# Nanobody substitutions against the heat shock protein Hsp20

The target was Hsp20, a small heat shock protein from the bacterial candidate phyla; the sequence used may represent one domain of it. The binding site centred on a strand and the loop leading into it, with a helical segment nearby.

Target sequence: MKNDSFDNDNIDSFIDDFIGFSKVLSFRRTHLIPPADIYEVKERFIIVVEIPGMEKKDISLTVSDDILILKGEKKRKTFLENDICYYHMEIEYGPFERRFKIPSNSDIDNMEVEYKNGFLRIELPLVYKKIKKIKIE

Starting nanobody (VHH): EVQLVESGGGLVQTGDSLRLSCAASGSGFIILNMAWFRQAPGKQRELVARVTATDKIDYADFAKVRFTISRDTAKQTVYLQMSSLRPEDTAVYYCAVRLRGQAYWGQGTQVTVSS

Folding the sequences together gives this model.
Amino acid sequence: MKNDSFDNDNIDSFIDDFIGFSKVLSFRRTHLIPPADIYEVKERFIIVVEIPGMEKKDISLTVSDDILILKGEKKRKTFLENDICYYHMEIEYGPFERRFKIPSNSDIDNMEVEYKNGFLRIELPLVYKKIKKIKIE
Amino acid sequence: EVQLVESGGGLVQTGDSLRLSCAASGSGFIILNMAWFRQAPGKQRELVARVTATDKIDYADFAKVRFTISRDTAKQTVYLQMSSLRPEDTAVYYCAVRLRGQAYWGQGTQVTVSS
């Protein structure tokens, strides 16, 4: 896609406005937006979020209707706690909230979540409508 | 590998209350689906209660009135509050989770209810 027809910054901002449900609601105070990949494989819906430096206890996941809500706070660690002189600060800290639309056929009760190596992996089994219950025996 | 450690069992009298705890550790999983099972001597292991990722709770018939399961996701701990204990509740109580199709069990905690 040519950048000349659409400014790449404008396209990203436009998509964020459509996809960033939290920017439209009262959650406009979310400052950290952890990047995510979303895909389906082997009848599982998978969300992988890059949020390094978290502890599992500080990650909150809830589902409301077909929206999965990921919340947390990436806390800056202070090892010495005394006088810190920063020469450069690019690591983003603070609260975050991501909202993901999930398929209506997701088996939310069997959601599995793993945080490893700075990646949060959310897996939802997909249930394809069975027209009939098949019972062998 | 996930590790499950039960605690809170012991010897109590009929009518007493007891709170079991199970802490999960040793894995990268944020464990949401957790269950309690029990096994009395000479009997098969049976479900007591389970809680799902959406906080849906299922109880066995014998537990519906007297037992309450709860989960603290931040502590990765599941609880079983047992009230009005009876001698037939005497069993080893096990914490269980299922992750990617594989079941993991704690070593169990003994609950003994005397008359």
């Amino acid at each position: 896609m040519k950048n000349d027809s659409f400014d790449n910054d404008n396209i990203d901002s436009f998509i964020d406005d459509f996809i960033g449900f939290s920017k439209v609601l009262s959650f406009r105070r979310t400052h950290l937006i952890p990047p995510a990949d979303i895909y389906e494989v082997k009848e599982r819906f998978i969300i992988v979020v890059e949020i390094p430096g978290m502890e599992k206890k500080d990650i909150s996941l809830t589902v409301s209707d077909d929206i999965l809500i990921l919340k947390g706070e990436k806390k800056r660690k202070t090892f010495l706690e005394n006088d810190i002189c920063y020469y450069h600060m690019e690591i983003e800290y603070g609260p975050f909230e991501r909202r993901f639309k999930i398929p209506s056929n997701s088996d939310i009760d069997n959601m599995e979540v793993e945080y490893k190596n700075g990646f949060l992996r959310i897996e939802l089994p997909l249930v394809y409508k069975k027209i009939k219950k098949i019972k062998i025996e | 590998e996930v590790q499950l450690v039960e605690s809170g069992g012991g010897l109590v009298q009929t009518g007493d209350s007891l709170r079991l705890s199970c802490a999960a550790s040793g894995s990268g999983f944020i464990i949401l689906n957790m269950a309690w099972f029990r096994q009395a001597p000479g009997k098969q292991r049976e479900l007591v209660a389970r809680v799902t990722a959406t906080d849906k709770i299922d109880y066995a018939d014998f537990a519906k009135v007297r037992f309450t399961i709860s989960r603290d996701t931040a502590k990765q701990t599941v609880y079983l509050q047992m009230s009005s204990l009876r001698p037939e509740d005497t069993a080893v109580y096990y914490c269980a989770v299922r992750l990617r199709g594989q079941a993991y069990w704690g070593q169990g905690t003994q609950v003994t209810v005397s008359s």

On the target, the loop ran from I108 to M111, the strand from E112 to K116, and the helical segment held K56 and K57. Numbering is sequential along each chain and follows no antibody scheme. All structures here were computed, and every statement about binding is a prediction drawn from a modelled interface.

The starting nanobody laid CDR1 against the strand and target K56, CDR2 against the loop, and CDR3 near E112 and E114. Each design was built on, and compared with, the best one so far, called the current lead. Substitutions always refer to the binder.

## I30->F + T52->R + T54->Y

These enlargements weakened the modelled interaction. Binder I30 had packed against target K56 and V113, while T52 and T54 had hydrogen-bonded to target D109. The variant could not be placed reliably. Crowding was plausible, but no single substitution could be blamed.

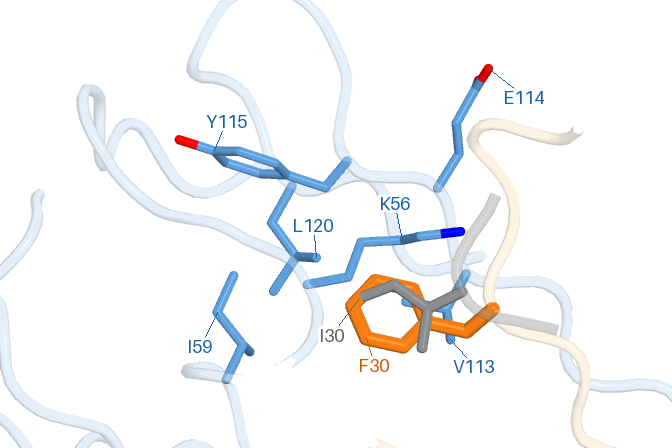
I30->F near target K56, I59 and V113, with the old side chain gray, the new one orange and target residues blue. Only one of the repeated predictions is pictured each time, with dashes for its possible hydrogen bonds; the description keeps to bonds found in a majority of the models.

## F29->Y + K56->R + R100->L

This trio was predicted to destabilize the complex severely. Binder F29 had rested on target E114, and the binder's own K56 had grazed target D109. Leucine could not reproduce the salt bridges from R100 to target E114 and E123, though without a trustworthy pose the cause stayed open.

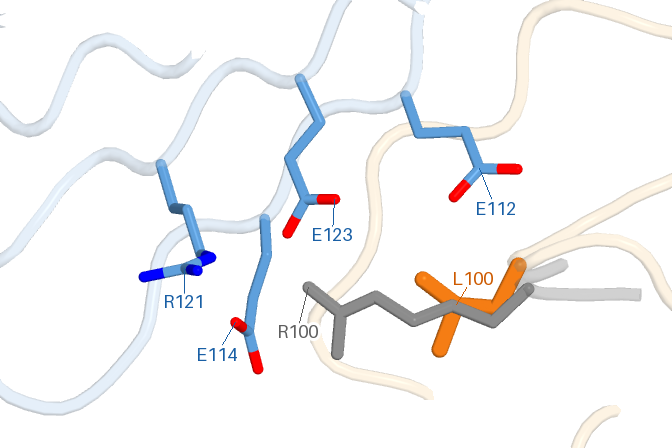
R100->L near target E112, E114, R121 and E123.

## L99->F

With phenylalanine at this CDR3 position, the modelled interaction got weaker. Leucine had only brushed target E112; the ring packed against it, and binder L32 gained packing on target V113. The added contacts did not explain the loss, although an acidic side chain is an indifferent partner for a nonpolar ring.

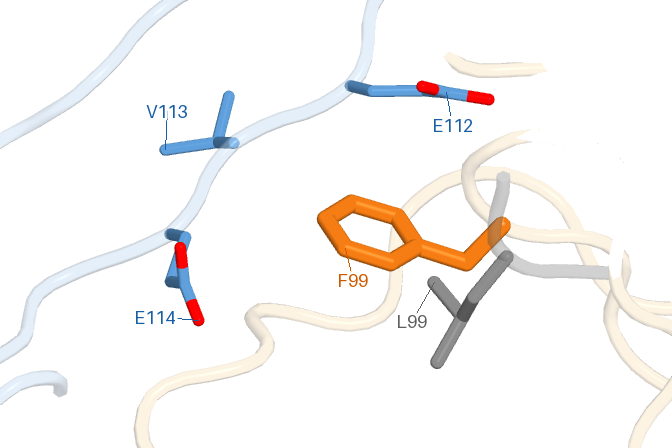
L99->F near target E112, V113 and E114.

## L99->G

Removing the same side chain also weakened the modelled interaction, and left the pose uncertain. Since both larger and smaller replacements fared worse, leucine may have helped shape CDR3 despite its marginal contact with target E112.

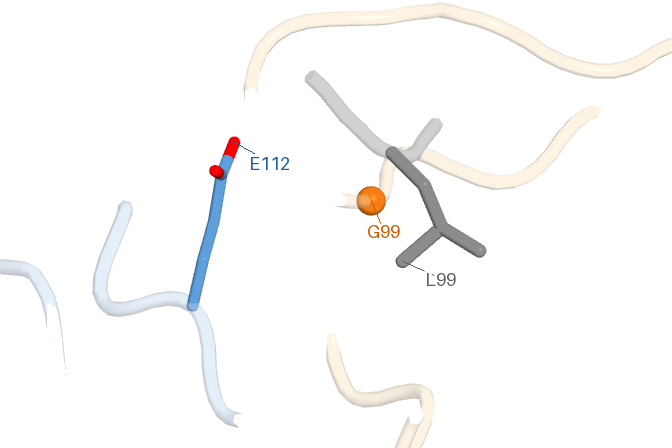
L99->G beside target E112.

## F29->L + L32->P + T52->D

The modelled interaction became much weaker with this set, and no dependable pose emerged. Binder F29 lost its ring, proline restricted the CDR1 backbone, and aspartate put a negative charge where T52 had bonded to acidic target D109. Any of these could have contributed.

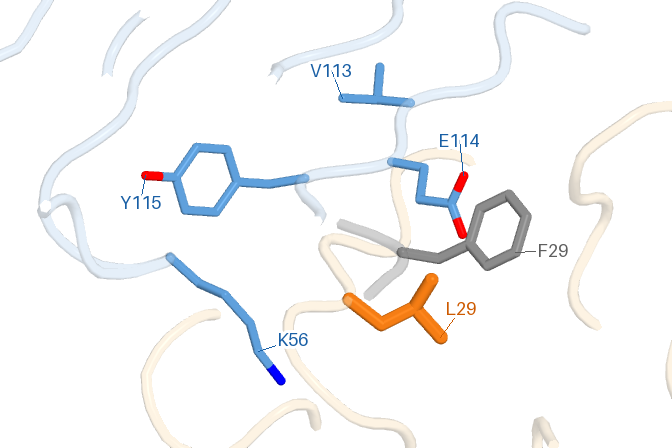
F29->L near target K56, V113, E114 and Y115.

## S27->Q + I30->K + T54->K

These longer polar side chains were predicted to destabilize the complex greatly. Binder S27 had bonded through its backbone to target K56, and T54 had packed on target I108. Lysine at 30 perhaps brought like charge too close to target K56, but the variant's placement was too doubtful to tell.

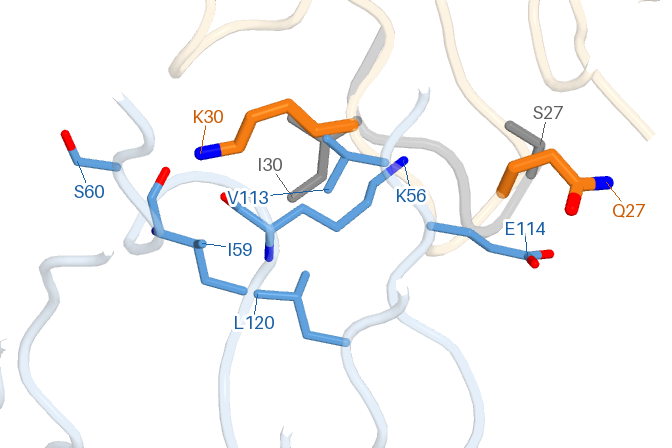
I30->K and S27->Q overlaid on the lead's pose, near target K56, I59 and V113.

## L32->N

Asparagine here made the modelled interaction weaker. Leucine had lightly touched target M111 and V113, whereas asparagine packed on E112 and V113 and hydrogen-bonded to the V113 backbone. The pose shifted, however: binder S27 and F29 lost their bonds to target K56, and the backbone bond to target Y115 passed from G28 to F29. The local gain apparently did not repay the rearrangement of CDR1.

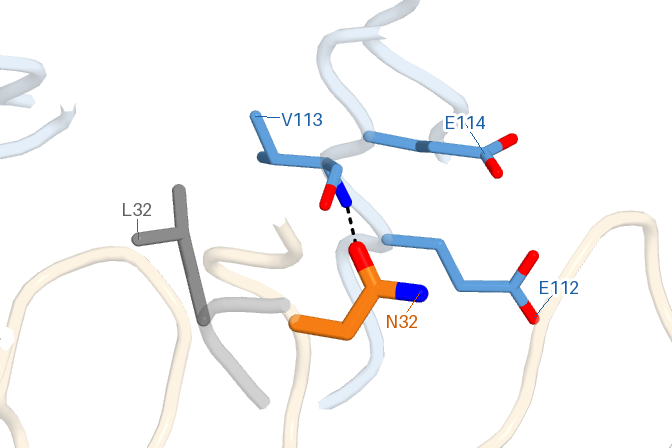
L32->N near target E112, V113 and E114, with the old binder laid onto the new pose.

## F29->Q + L32->Y + A53->F

A large destabilization was predicted for this combination, which could not be positioned with confidence. Binder A53 had sat against target M111 with its backbone bonded to D109. New rings at 32 and 53 may have lacked room, and the ring at 29 was lost as well.

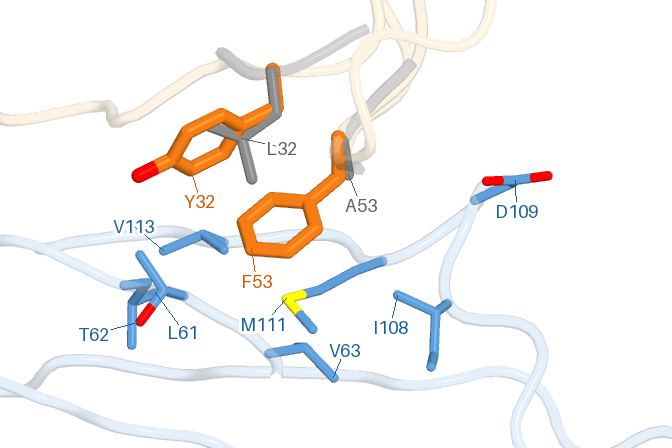
A53->F and L32->Y near target I108, D109, M111 and V113.

## S27->N + L99->Y + R100->Q

Together these made the modelled interaction far weaker, with no reliable pose. Glutamine removed the charge that binder R100 had offered target E114 and E123, and tyrosine added bulk where phenylalanine had already fared poorly. Their effects could not be separated from the change at 27.

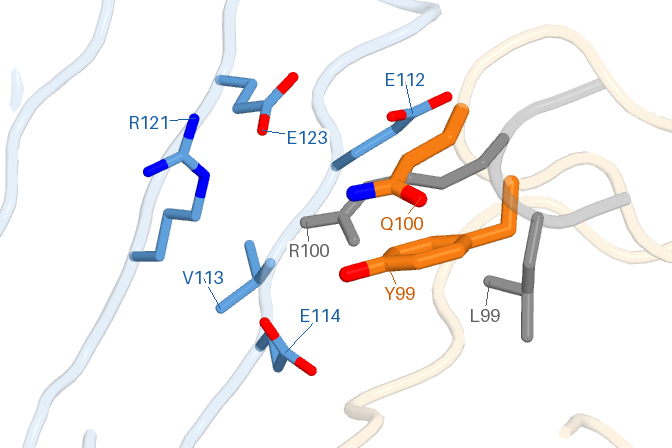
R100->Q and L99->Y near target E112, E114 and E123.

## G28->S + F29->Y + N33->F

These substitutions were predicted to stabilize the complex, and the design became the current lead. Binder S28 kept glycine's backbone bond to target Y115 and added packing and a hydrogen bond to E114, a carboxylate well suited to a small hydroxyl donor. Y29 still bonded to target K56 and now packed on V113 as well as E114.

There were costs too. F33 lost asparagine's bond to the target M111 backbone, and binder T52 and A53 loosened their hold on the loop. The strand gains probably outweighed this, though no substitution was isolated.

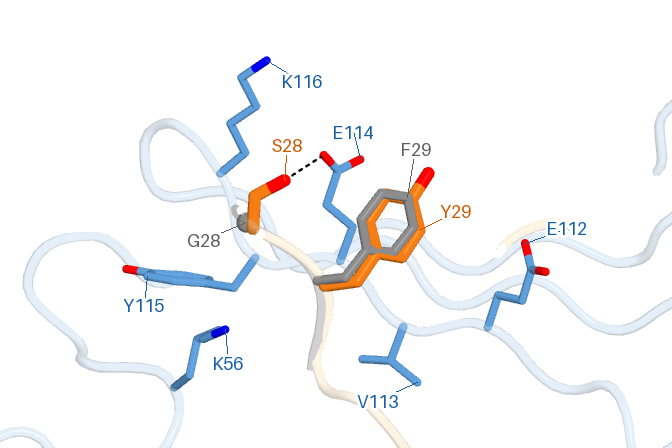
G28->S and F29->Y near target K56, V113, E114 and Y115.

## Y29->E + L99->V + G101->Y

On the new lead, this set sharply weakened the modelled interaction and left the binding arrangement unresolved. Glutamate replaced a ring that had lain on acidic target E114, inviting repulsion. Tyrosine may also have crowded the spot where the backbone of binder G101 had bonded to target E112.

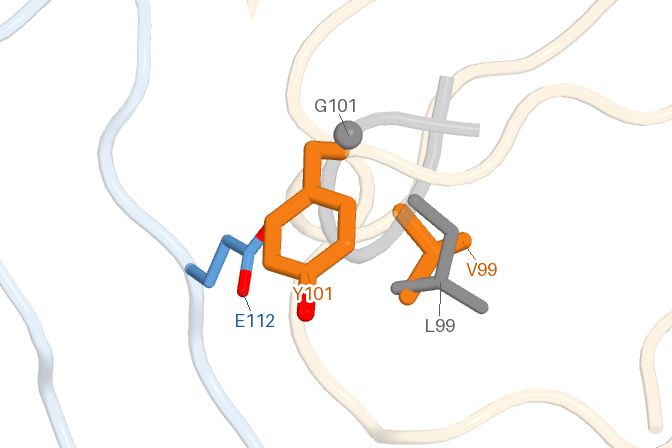
G101->Y and L99->V overlaid on the lead's pose, beside target E112.

## T54->I + L99->F + G101->H

The complex was predicted to be less stable with these changes. Binder I54 extended threonine's packing on target I108 to D109, H101 kept the backbone bond to E112, and F99 hardly reached E112. Binder T52 bonded to D109, while R100 lost packing on E112. These modest shifts gave no clear explanation, though L99->F had been unfavorable alone.

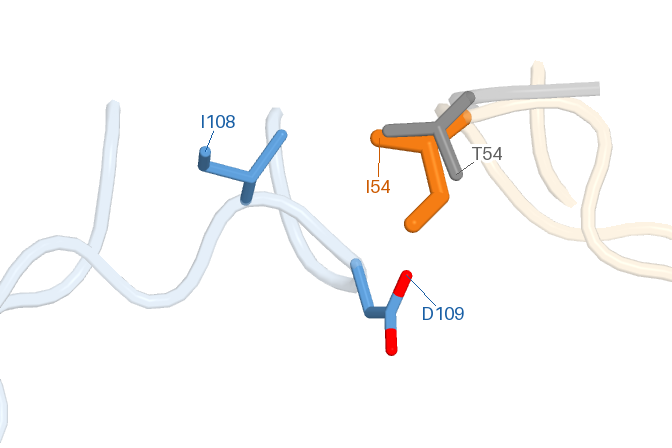
T54->I near target I108 and D109.

## K56->R

Exchanging the binder's lysine for arginine left the modelled interaction essentially unchanged. Lysine had made no lasting target contact; arginine formed a salt bridge with target D109, to which binder T52 also bonded. Exposed salt bridges often gain little over contact with water, which may have applied here. The substitution was not kept.

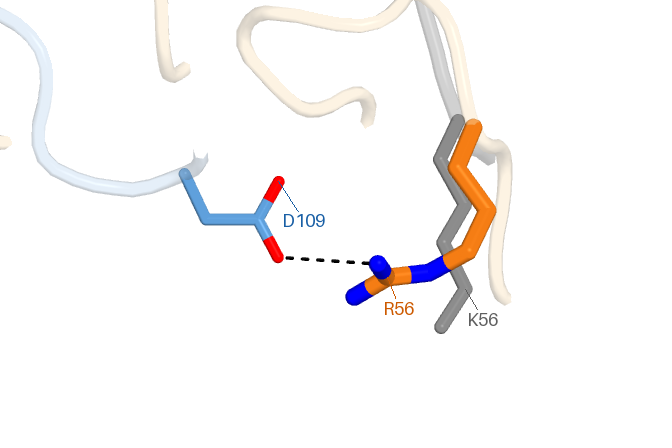
Binder K56->R beside target D109.

## T54->G

Glycine at this CDR2 position strengthened the modelled interaction and was carried forward. Threonine's packing on target I108 gave way to a backbone-to-backbone hydrogen bond with it. Binder T52 packed on and bonded to target D109, and A53 recovered its backbone bond there, although R100 lost packing on E112. Glycine's small size and flexibility probably let the loops fit more closely, consistent with the poorer designs that had included larger residues at 54.

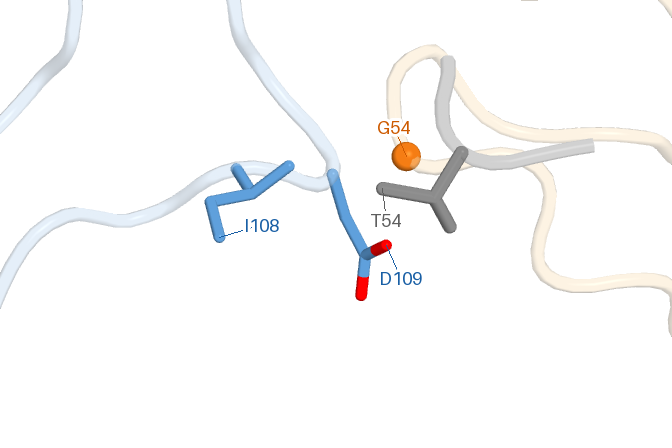
T54->G near target I108 and D109.

## F33->N

Restoring the original asparagine was predicted to stabilize the complex further, giving a new lead. Phenylalanine had skimmed target D109 and N110; asparagine did likewise and just reached M111. Such faint contacts explained little, though a small polar residue may have suited this polar loop better. The result suggested that the earlier triple substitution had succeeded despite N33->F.

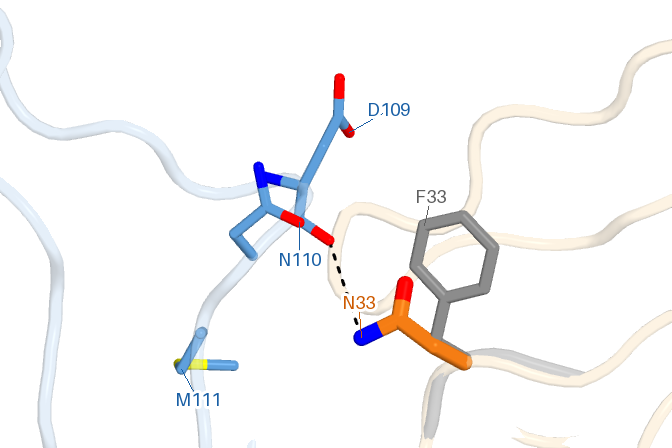
F33->N near target D109, N110 and M111.

## S27->N + L32->R + G101->S

The modelled interaction fell off steeply with these substitutions, and no convincing pose was found. Binder L32 had sat at the edge of nonpolar target M111 and V113, plausibly an awkward place for arginine. The changes at 27, beside target K56, and at 101, which had grazed E112, could also have mattered.

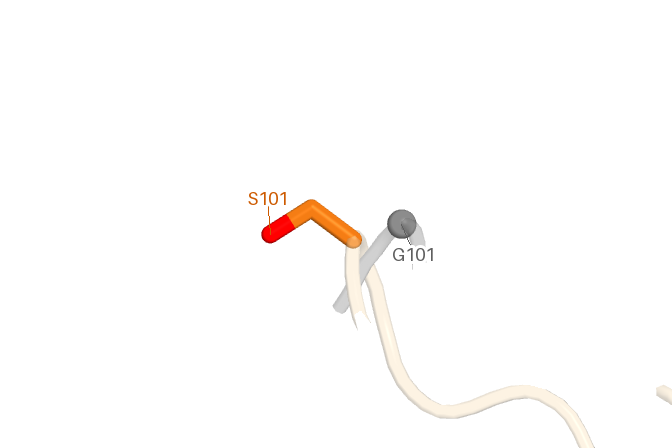
G101->S overlaid on the lead's pose, with no target residue close enough to be drawn.

## Y29->V

Valine in place of tyrosine was predicted to destabilize the complex strongly. It kept the backbone bond to target K56 and packing on E114 but no longer packed on V113, and a salt bridge gained between binder R100 and E114 did not compensate. A broad ring seemed important here: every design with a nonaromatic residue at 29 had fared much worse.

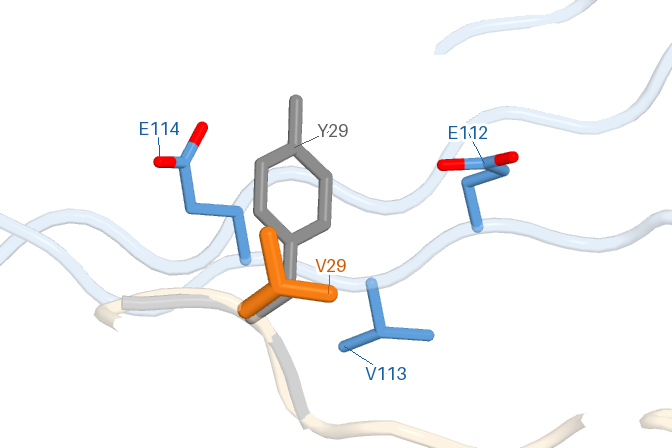
Y29->V near target E112, V113 and E114.

## The best design and what the target wanted

The best design carried G28->S + F29->Y + T54->G, with N33 restored, and its modelled interaction was far stronger than the start's, in a confidently predicted pose.

Final nanobody: EVQLVESGGGLVQTGDSLRLSCAASGSSYIILNMAWFRQAPGKQRELVARVTAGDKIDYADFAKVRFTISRDTAKQTVYLQMSSLRPEDTAVYYCAVRLRGQAYWGQGTQVTVSS

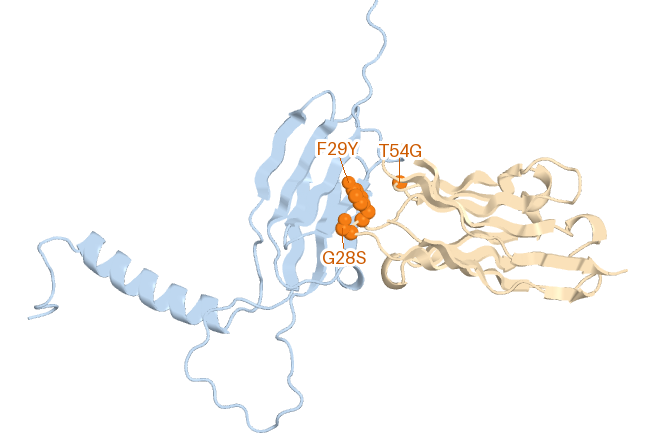
The whole final complex, with the target pale blue, the binder pale orange and side chains that differ from the start as orange spheres.

CDR1 carried much of the final interface. The predictions favored a small hydroxyl at binder position 28 for target E114, an aromatic ring at 29 across V113 and E114, and isoleucine retained at 30 against target K56, I59 and V113. Backbone bonds from binder 27 and 29 to target K56, 28 to Y115 and 30 to V113 held the loop in register.

Against the target's loop, the predictions favored compact binder residues: T52 bonding to D109, A53 on M111, glycine at 54 and asparagine at 33. Binder R100 contributed a backbone bond to target E112; its salt bridges were absent from the final model, and its side chain was never tested alone.

The predictions argued against losing the ring at 29, replacing the leucines at 32 and 99, and, less certainly, adding bulk at 52 to 54. Extra contacts were no guarantee of predicted stability, especially when they displaced CDR1 from its pairing with the target strand.